# Nanobody variants against a DUF2007 domain-containing protein from Kordia

Target sequence: MSKVKIYTTTEQIQAMDAKHILDEARINYFEINKMDRAYAGMLGGSIELHVAEEDVEKAAQLLSKLK

Starting nanobody, numbered sequentially along the chain: QVQLQESGGGLVQPGGSLRLSCTASESDPNFFFMGWYRQISGKERELVARILSRSGSTDYSDSVKGRFTITRDNTKNTVYLQMNSLKRGDTAVYYCNALDLTGPIAEFIWGQGTQVTVSS

Here is the predicted structure of the unmutated complex.
């Protein structure tokens, strides 16, 4: 099962907004939180949201408004 | 920012053929897909054909299946749309489109469009 990164941010609030949008559309996502593992400086990491290939286009359309 | 440049549009008679091409400004873009949409006058843009970058799988609208073929070159920065058996209903502005995965948000990239006119 292939997963595609469609969103990354260094801000937890932005990640929360993106997750909320995907939840409302009932799109399953996989969160990879690199904030703790990055540990480069105190907040040098990122939060990534990945979706299955069949959901990429819809997820990208929904999240385009967060730019 | 990656840009898409189309070429190959023009005037053709019903039953004729045209080949469109679209080239990305970078030689190794990180796209989920590249493809073609069209806008028939008075209607919204609609999918024509697309090719997924990873698998090479293709997807076509029902209205063009069997008549149009999308292919891509080895560098994966150029796609072609071979349009055969053209009908008057294929008259539209054809836009190259890609979903770019490079930045923090997956982003739809559009070309400027190329006119295809099917008329006797």
């Amino acid at each position: 099962m292939s997963k595609v990164k469609i969103y990354t941010t260094t801000e937890q609030i932005q990640a929360m907004d993106a997750k909320h949008i995907l939840d409302e559309a009932r799109i399953n996502y996989f969160e990879i939180n690199k904030m703790d593992r990055a540990y480069a400086g105190m907040l040098g990491g990122s939060i990534e949201l990945h979706v299955a290939e069949e959901d990429v286009e819809k997820a990208a359309q929904l999240l385009s408004k967060l730019k | 920012q990656v840009q898409l440049q189309e070429s190959g549009g023009g005037l053709v008679q019903p039953g004729g053929s045209l080949r469109l091409s679209c080239t990305a400004s970078e030689s190794d873009p990180n796209f989920f897909f590249m493809g073609w949409y069209r806008q028939i006058s008075g209607k919204e843009r609609e999918l024509v054909a697309r090719i997924l970058s990873r698998s090479g799988s293709t997807d076509y609208s029902d209205s063009v299946k069997g008549r149009f073929t999308i292919t891509r070159d080895n560098t994966k920065n150029t796609v072609y749309l071979q349009m055969n058996s053209l009908k008057r209903g294929d008259t539209a502005v054809y836009y190259c489109n890609a979903l770019d995965l490079t930045g923090p948000i997956a982003e739809f990239i559009w070309g400027q469009g190329t006119q295809v006119t099917v008329s006797s």

All structures were modeled, and every binding effect is a prediction drawn from them, not a measurement.

## CDR3 along the target strand

Swapping L101F/A106G into the starting design, the first incumbent, left a weaker predicted binder. In CDR3, Leu101 had packed on target Val4, whereas Phe101 lay against target Ile6 and Val56. Ala106 had packed on target Ile6 and hydrogen-bonded to it, backbone to backbone, but Gly106 only grazed it. Binder Ile105 also traded target Leu66 for Ser64. Glycine's flexibility may have loosened the strand pairing, although the two mutations were not separated.

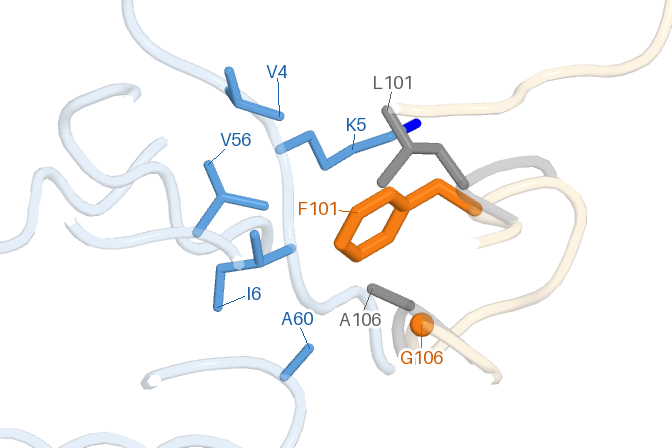
L101F/A106G near target Val4, Ile6 and Val56, with old side chains in gray, new ones in orange and target residues in blue. In every panel, a dashed line is a polar contact in that particular model; the text follows the consensus of the predictions, so the two can differ.

The complex bearing L101K/E107R was predicted to be far looser than the incumbent's, and no reliable pose emerged. The CDR3 residues replaced had packed on target Val4 (Leu101) and formed a salt bridge with target Lys67 (Glu107). Lysine would suit the nonpolar contact poorly, and arginine would set like charges together.

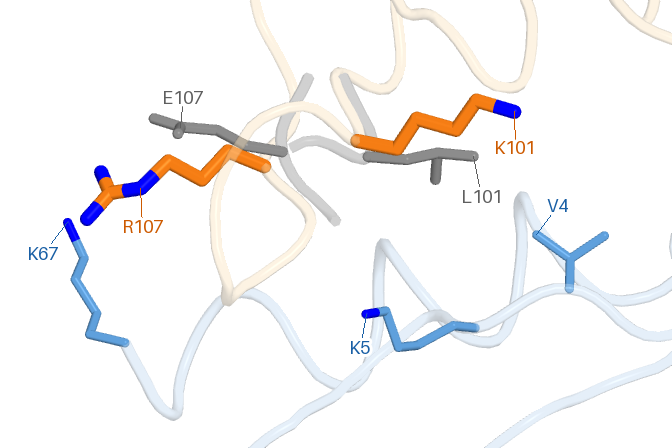
L101K/E107R beside target Val4, Lys5 and Lys67.

## The helical face around target Glu57

The R50A/F108V variant's predicted affinity decreased sharply. In CDR2, Arg50 had made a salt bridge with target Glu57, while Phe108 of CDR3 had covered the target's helical Glu57, Ala60 and Gln61. The variant could not be placed with confidence, but both replacements were much smaller and probably left this surface underfilled.

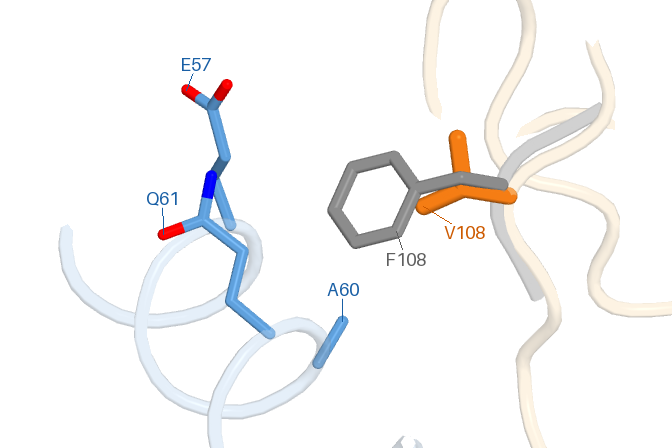
F108V, laid onto the earlier design's pose, with target Glu57, Ala60 and Gln61.

Next came F32I/F33I in CDR1, which badly hurt predicted binding. Phe32 had spanned target Val4, Glu53 and Val56, bridging strand and helix, while Phe33 had only brushed target Glu57. No dependable pose was obtained. Isoleucine is also hydrophobic, so the loss suggested that the reach or flat shape of a ring mattered at one or both positions.

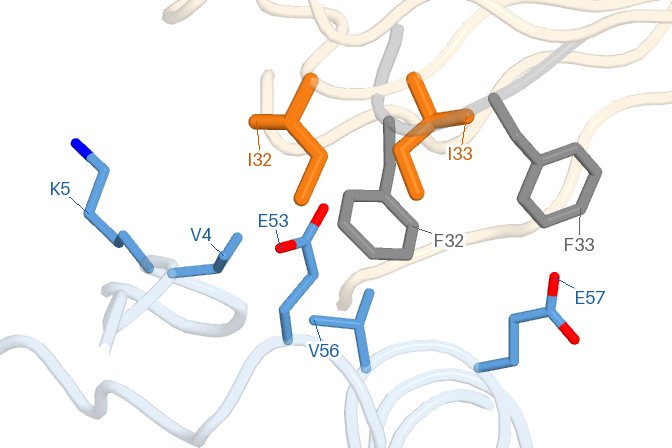
F32I/F33I with target Val4, Glu53, Val56 and Glu57.

## CDR3 across strand and helix

Variant P104K/F108W behaved as a poorer binder in the models. In CDR3, Pro104 had packed on target Thr8 and shared a backbone hydrogen bond with it. Lys104 kept that bond, packed instead on target Tyr7 and Thr9, and hydrogen-bonded to target Gln14. Trp108 touched the same helical residues as Phe108, and binder Ile105 gained target Leu63. These contacts did not explain the decline, though losing proline's rigidity may have contributed.

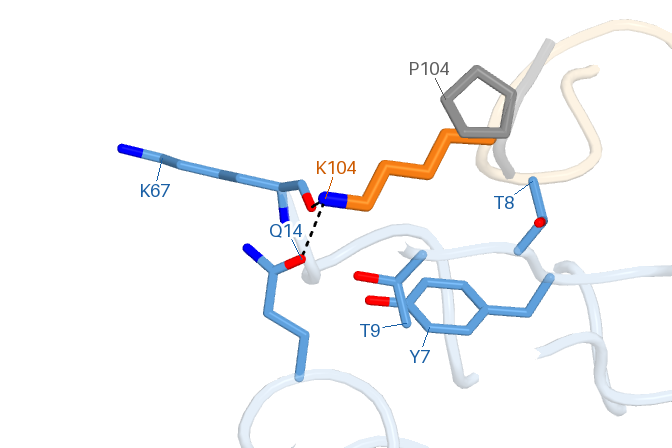
P104K near target Tyr7, Thr8, Thr9 and Gln14.

Once A106P/F108D was in the sequence, predicted affinity was lower and the pose was uncertain. Proline lacks the backbone NH with which binder Ala106 could donate a hydrogen bond to target Ile6. Aspartate replaced the binder ring covering target Ala60 with a negative charge close to target Glu57. Either could have been costly, and the pair did not show which.

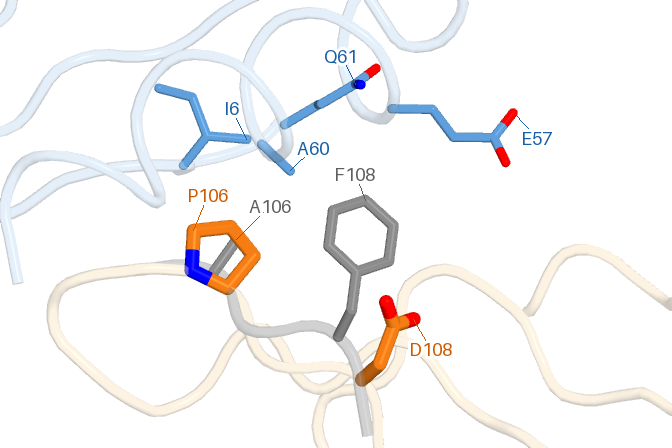
A106P/F108D with target Ile6, Glu57, Ala60 and Gln61.

Introducing P104N/A106M left a much weaker predicted binder, with no trustworthy pose. Both CDR3 positions had paired with the target strand, Pro104 at Thr8 and Ala106 at Ile6. Asparagine would free the loop backbone, and methionine may have been too long for the space that alanine occupied.

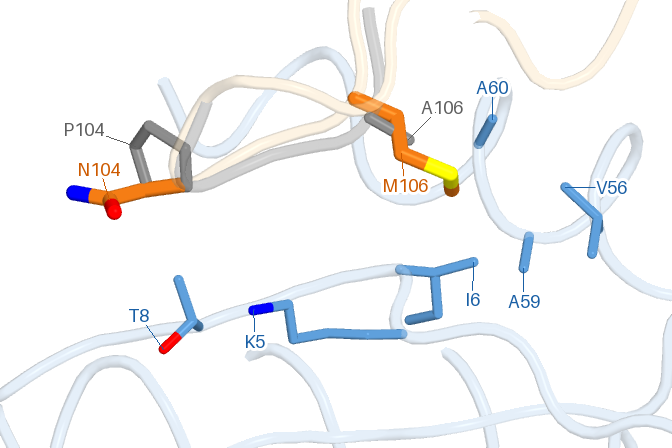
P104N/A106M near target Ile6, Thr8, Val56 and Ala60.

The complex carrying L101F/F108W was likely far looser than the incumbent's, and its geometry remained unresolved. These CDR3 mutations enlarged the side chains that had rested on target Val4 and on the helix around target Ala60. Each had appeared in a variant that retained a pose, so their combined bulk may have been the difficulty.

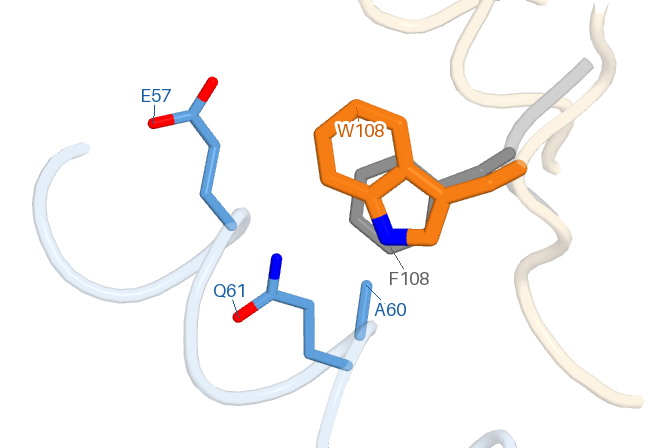
F108W beside target Glu57, Ala60 and Gln61.

The L99E/A106G variant's computed affinity fell steeply, and no convincing complex was found. In CDR3, Leu99 had packed on target Ala60. Glutamate would bring a charge to that nonpolar spot, near the acidic target Glu57, while glycine again removed the binder methyl group that had met target Ile6.

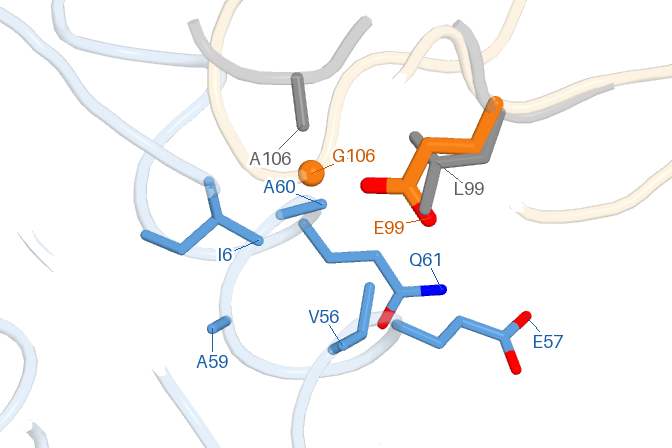
L99E/A106G, laid onto the earlier design's pose, with target Ile6, Glu57 and Ala60.

The next pair, I105M/A106P in CDR3, helped predicted binding, and this variant became the incumbent. Ile105 had packed on target Tyr7, Leu66 and Lys67, and Met105 kept the first two while exchanging Lys67 for Ser64. Pro106 gave up alanine's packing and backbone bond with target Ile6 and lay on target Ala60 instead. Binder Leu101 lost target Val4.

A stiffer loop and an adaptable methionine may together have fitted the helix better, though neither was tested alone. The backbone bond at binder position 106 thus appeared dispensable, which made Asp108 the likelier liability in A106P/F108D.

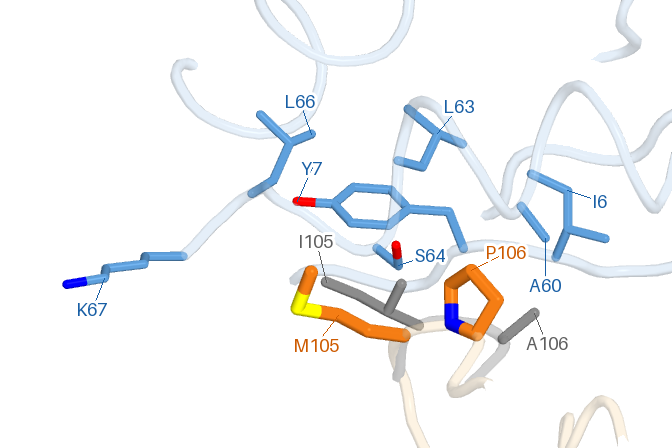
I105M/A106P among target Ile6, Tyr7, Ala60, Ser64, Leu66 and Lys67.

## CDR1 and CDR2 at the helix

Variant R50I/P106A behaved as a severely compromised binder in the prediction and lacked a credible pose. Isoleucine in CDR2 could not reproduce the salt bridge from Arg50 to target Glu57, and the CDR3 reversion removed the proline resting on target Ala60. Because alanine had been workable in the starting design, suspicion fell on Ile50, although Met105 might also have depended on its proline neighbor.

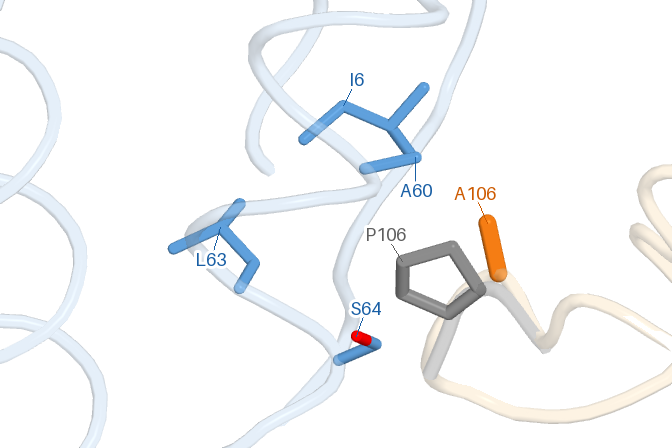
P106A, laid onto the earlier design's pose, with target Ile6, Ala60, Leu63 and Ser64.

With F32I/F33V in the sequence, expected affinity was much lower, and the binder could not be reliably positioned. In the incumbent's CDR1, Phe32 packed on target Glu53 and Val56, and Phe33 on target Glu57. As with F32I/F33I, shorter branched side chains apparently could not stand in for both rings.

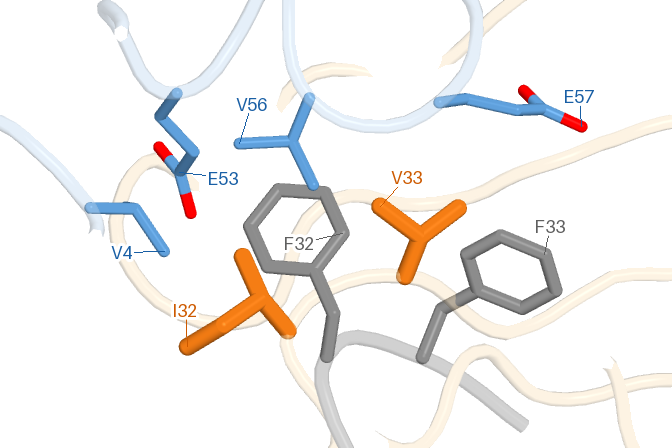
F32I/F33V with target Val4, Glu53, Val56 and Glu57.

Swapping in N30D/F33R gave a stronger predicted binder, which became the incumbent. Position 30 of CDR1 had no persistent target contact as either residue. Phe33 had merely packed on target Glu57, whereas Arg33 formed a salt bridge with it. Binder Arg50 added packing on that glutamate, and binder Phe108 shifted from it toward target Ser64. Target Glu53 lost both its packing with binder Phe32 and a salt bridge with binder Arg54.

The new charge pair was the most plausible source of the gain, though Asp30 could have acted indirectly. Since position 33 did not need a ring, the earlier CDR1 losses seemed more likely to stem from replacing Phe32.

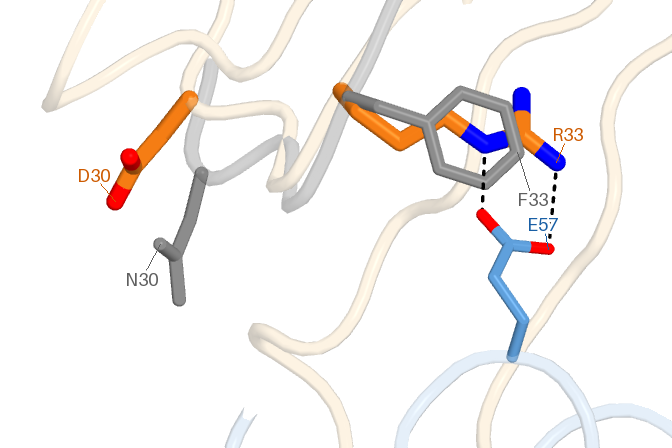
N30D/F33R with target Glu57.

The complex bearing F32Y/R54K was predicted to be tighter than the incumbent's, and both mutations were carried forward. In CDR1, Tyr32 preserved phenylalanine's packing on target Val4 and Val56. In CDR2, neither Arg54 nor Lys54 held a steady contact. Binder Arg50 lost its salt bridge but still packed on target Glu57, and binder Met105 lost target Ser64. The contacts did not account for the improvement, but they were consistent with an aromatic ring suiting position 32.

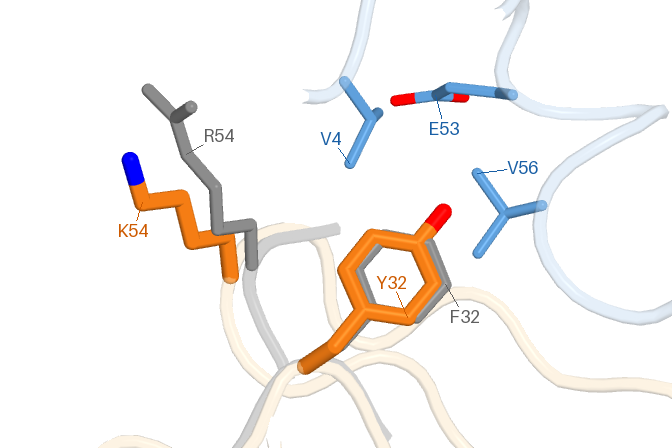
F32Y/R54K near target Val4, Glu53 and Val56.

## The strand edge and neighboring contacts

The L99P/P104N variant's modeled affinity dropped greatly, with no well-defined pose. In CDR3, Leu99 had packed on target Ala60, and Pro104 had supplied the backbone bond to target Thr8. Removing one proline and introducing another may have reshaped the loop, in addition to sacrificing leucine's nonpolar contact.

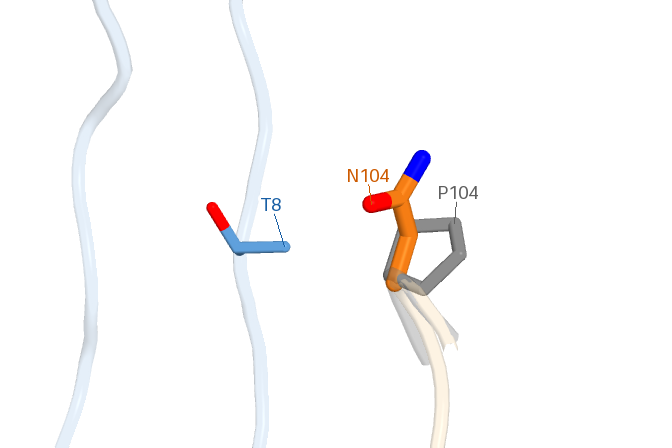
P104N beside target Thr8.

Y32S/M105R followed, and it greatly hurt predicted binding. In CDR1, Ser32 made no lasting contact where tyrosine had covered target Val4 and Val56. In CDR3, Arg105 still packed on target Tyr7, but replaced methionine's packing on target Leu66 with a hydrogen bond to that residue's backbone. One polar bond probably could not repay the nonpolar contact lost at two sites.

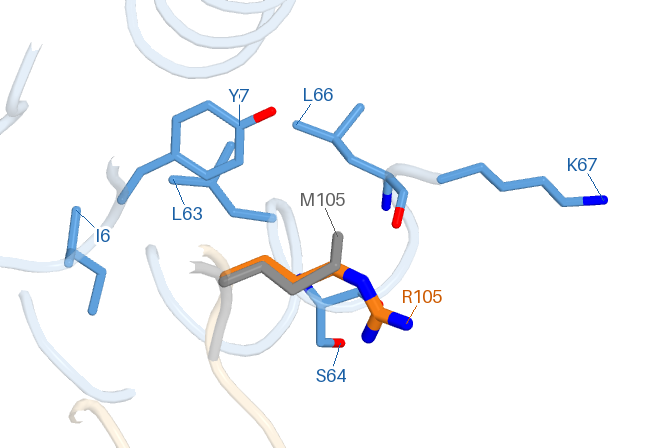
M105R near target Tyr7, Leu66 and Lys67.

Variant R50L/P104T behaved as a weaker predicted binder than the incumbent. Leu50 in CDR2 packed on target Glu57 as arginine had, and Thr104 in CDR3 retained the backbone bond to target Thr8. With these contacts preserved, the cause was unclear. Losing positive charge near the glutamate, or rigidity in the loop, would fit the other variants at these positions.

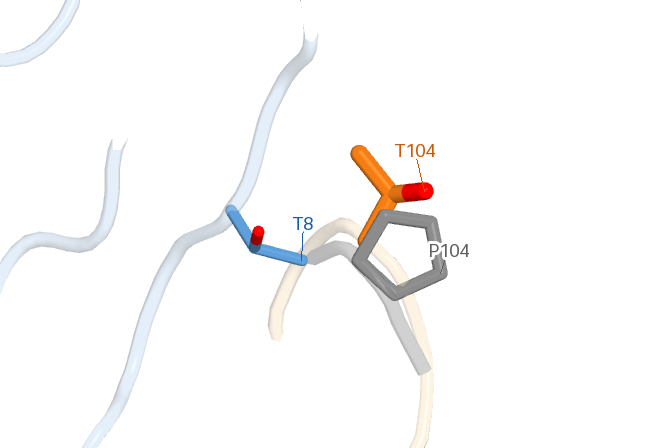
P104T beside target Thr8.

## The assembled interface

The best design carried N30D/F32Y/F33R/R54K/I105M/A106P. It was predicted to bind far better than the starting nanobody, and its interface was modeled with confidence.

Final sequence: QVQLQESGGGLVQPGGSLRLSCTASESDPDFYRMGWYRQISGKERELVARILSKSGSTDYSDSVKGRFTITRDNTKNTVYLQMNSLKRGDTAVYYCNALDLTGPMPEFIWGQGTQVTVSS

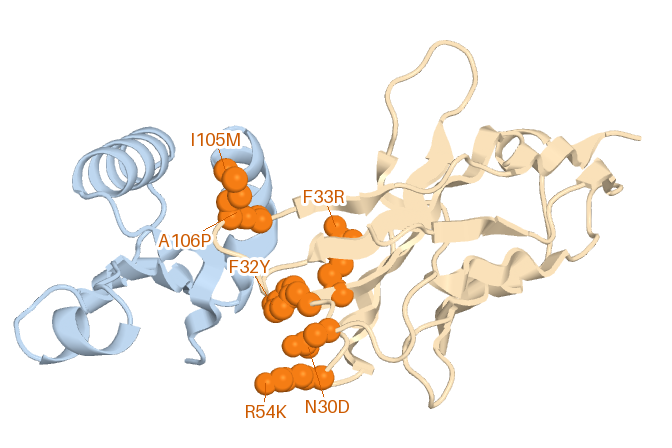
The whole final complex, with the target in pale blue, the binder in pale orange and side chains that differ from the start as orange spheres.

Because mutations came in pairs, the preference at each position remained an inference. The predictions favored a binder covering both the target's strand and its helical face. In CDR1, this meant an aromatic residue at position 32 over target Val4 and Val56, and arginine at 33 paired with target Glu57. Arg50 of CDR2 was best kept against the same glutamate, even without a salt bridge.

In CDR3, the models favored leucines at 99 and 101, on target Ala60 and Ile6 respectively, and proline at 104, with its backbone bonded to target Thr8. Methionine at 105 suited target Tyr7 and Leu66. Compact, rigid Pro106 finally nestled among target Ile6, Ala60, Leu63 and Ser64, while Phe108 covered target Ala60, Gln61 and Ser64.

The predictions disfavored variants that removed the binder's ring at 32, replaced Arg50 or Pro104, put glycine or methionine at 106, enlarged Leu101, or changed the size of Phe108. They also argued against charges at binder positions 99, 101, 105 and 108. Overall, they favored close nonpolar packing from a constrained CDR3, with positive charge directed at target Glu57.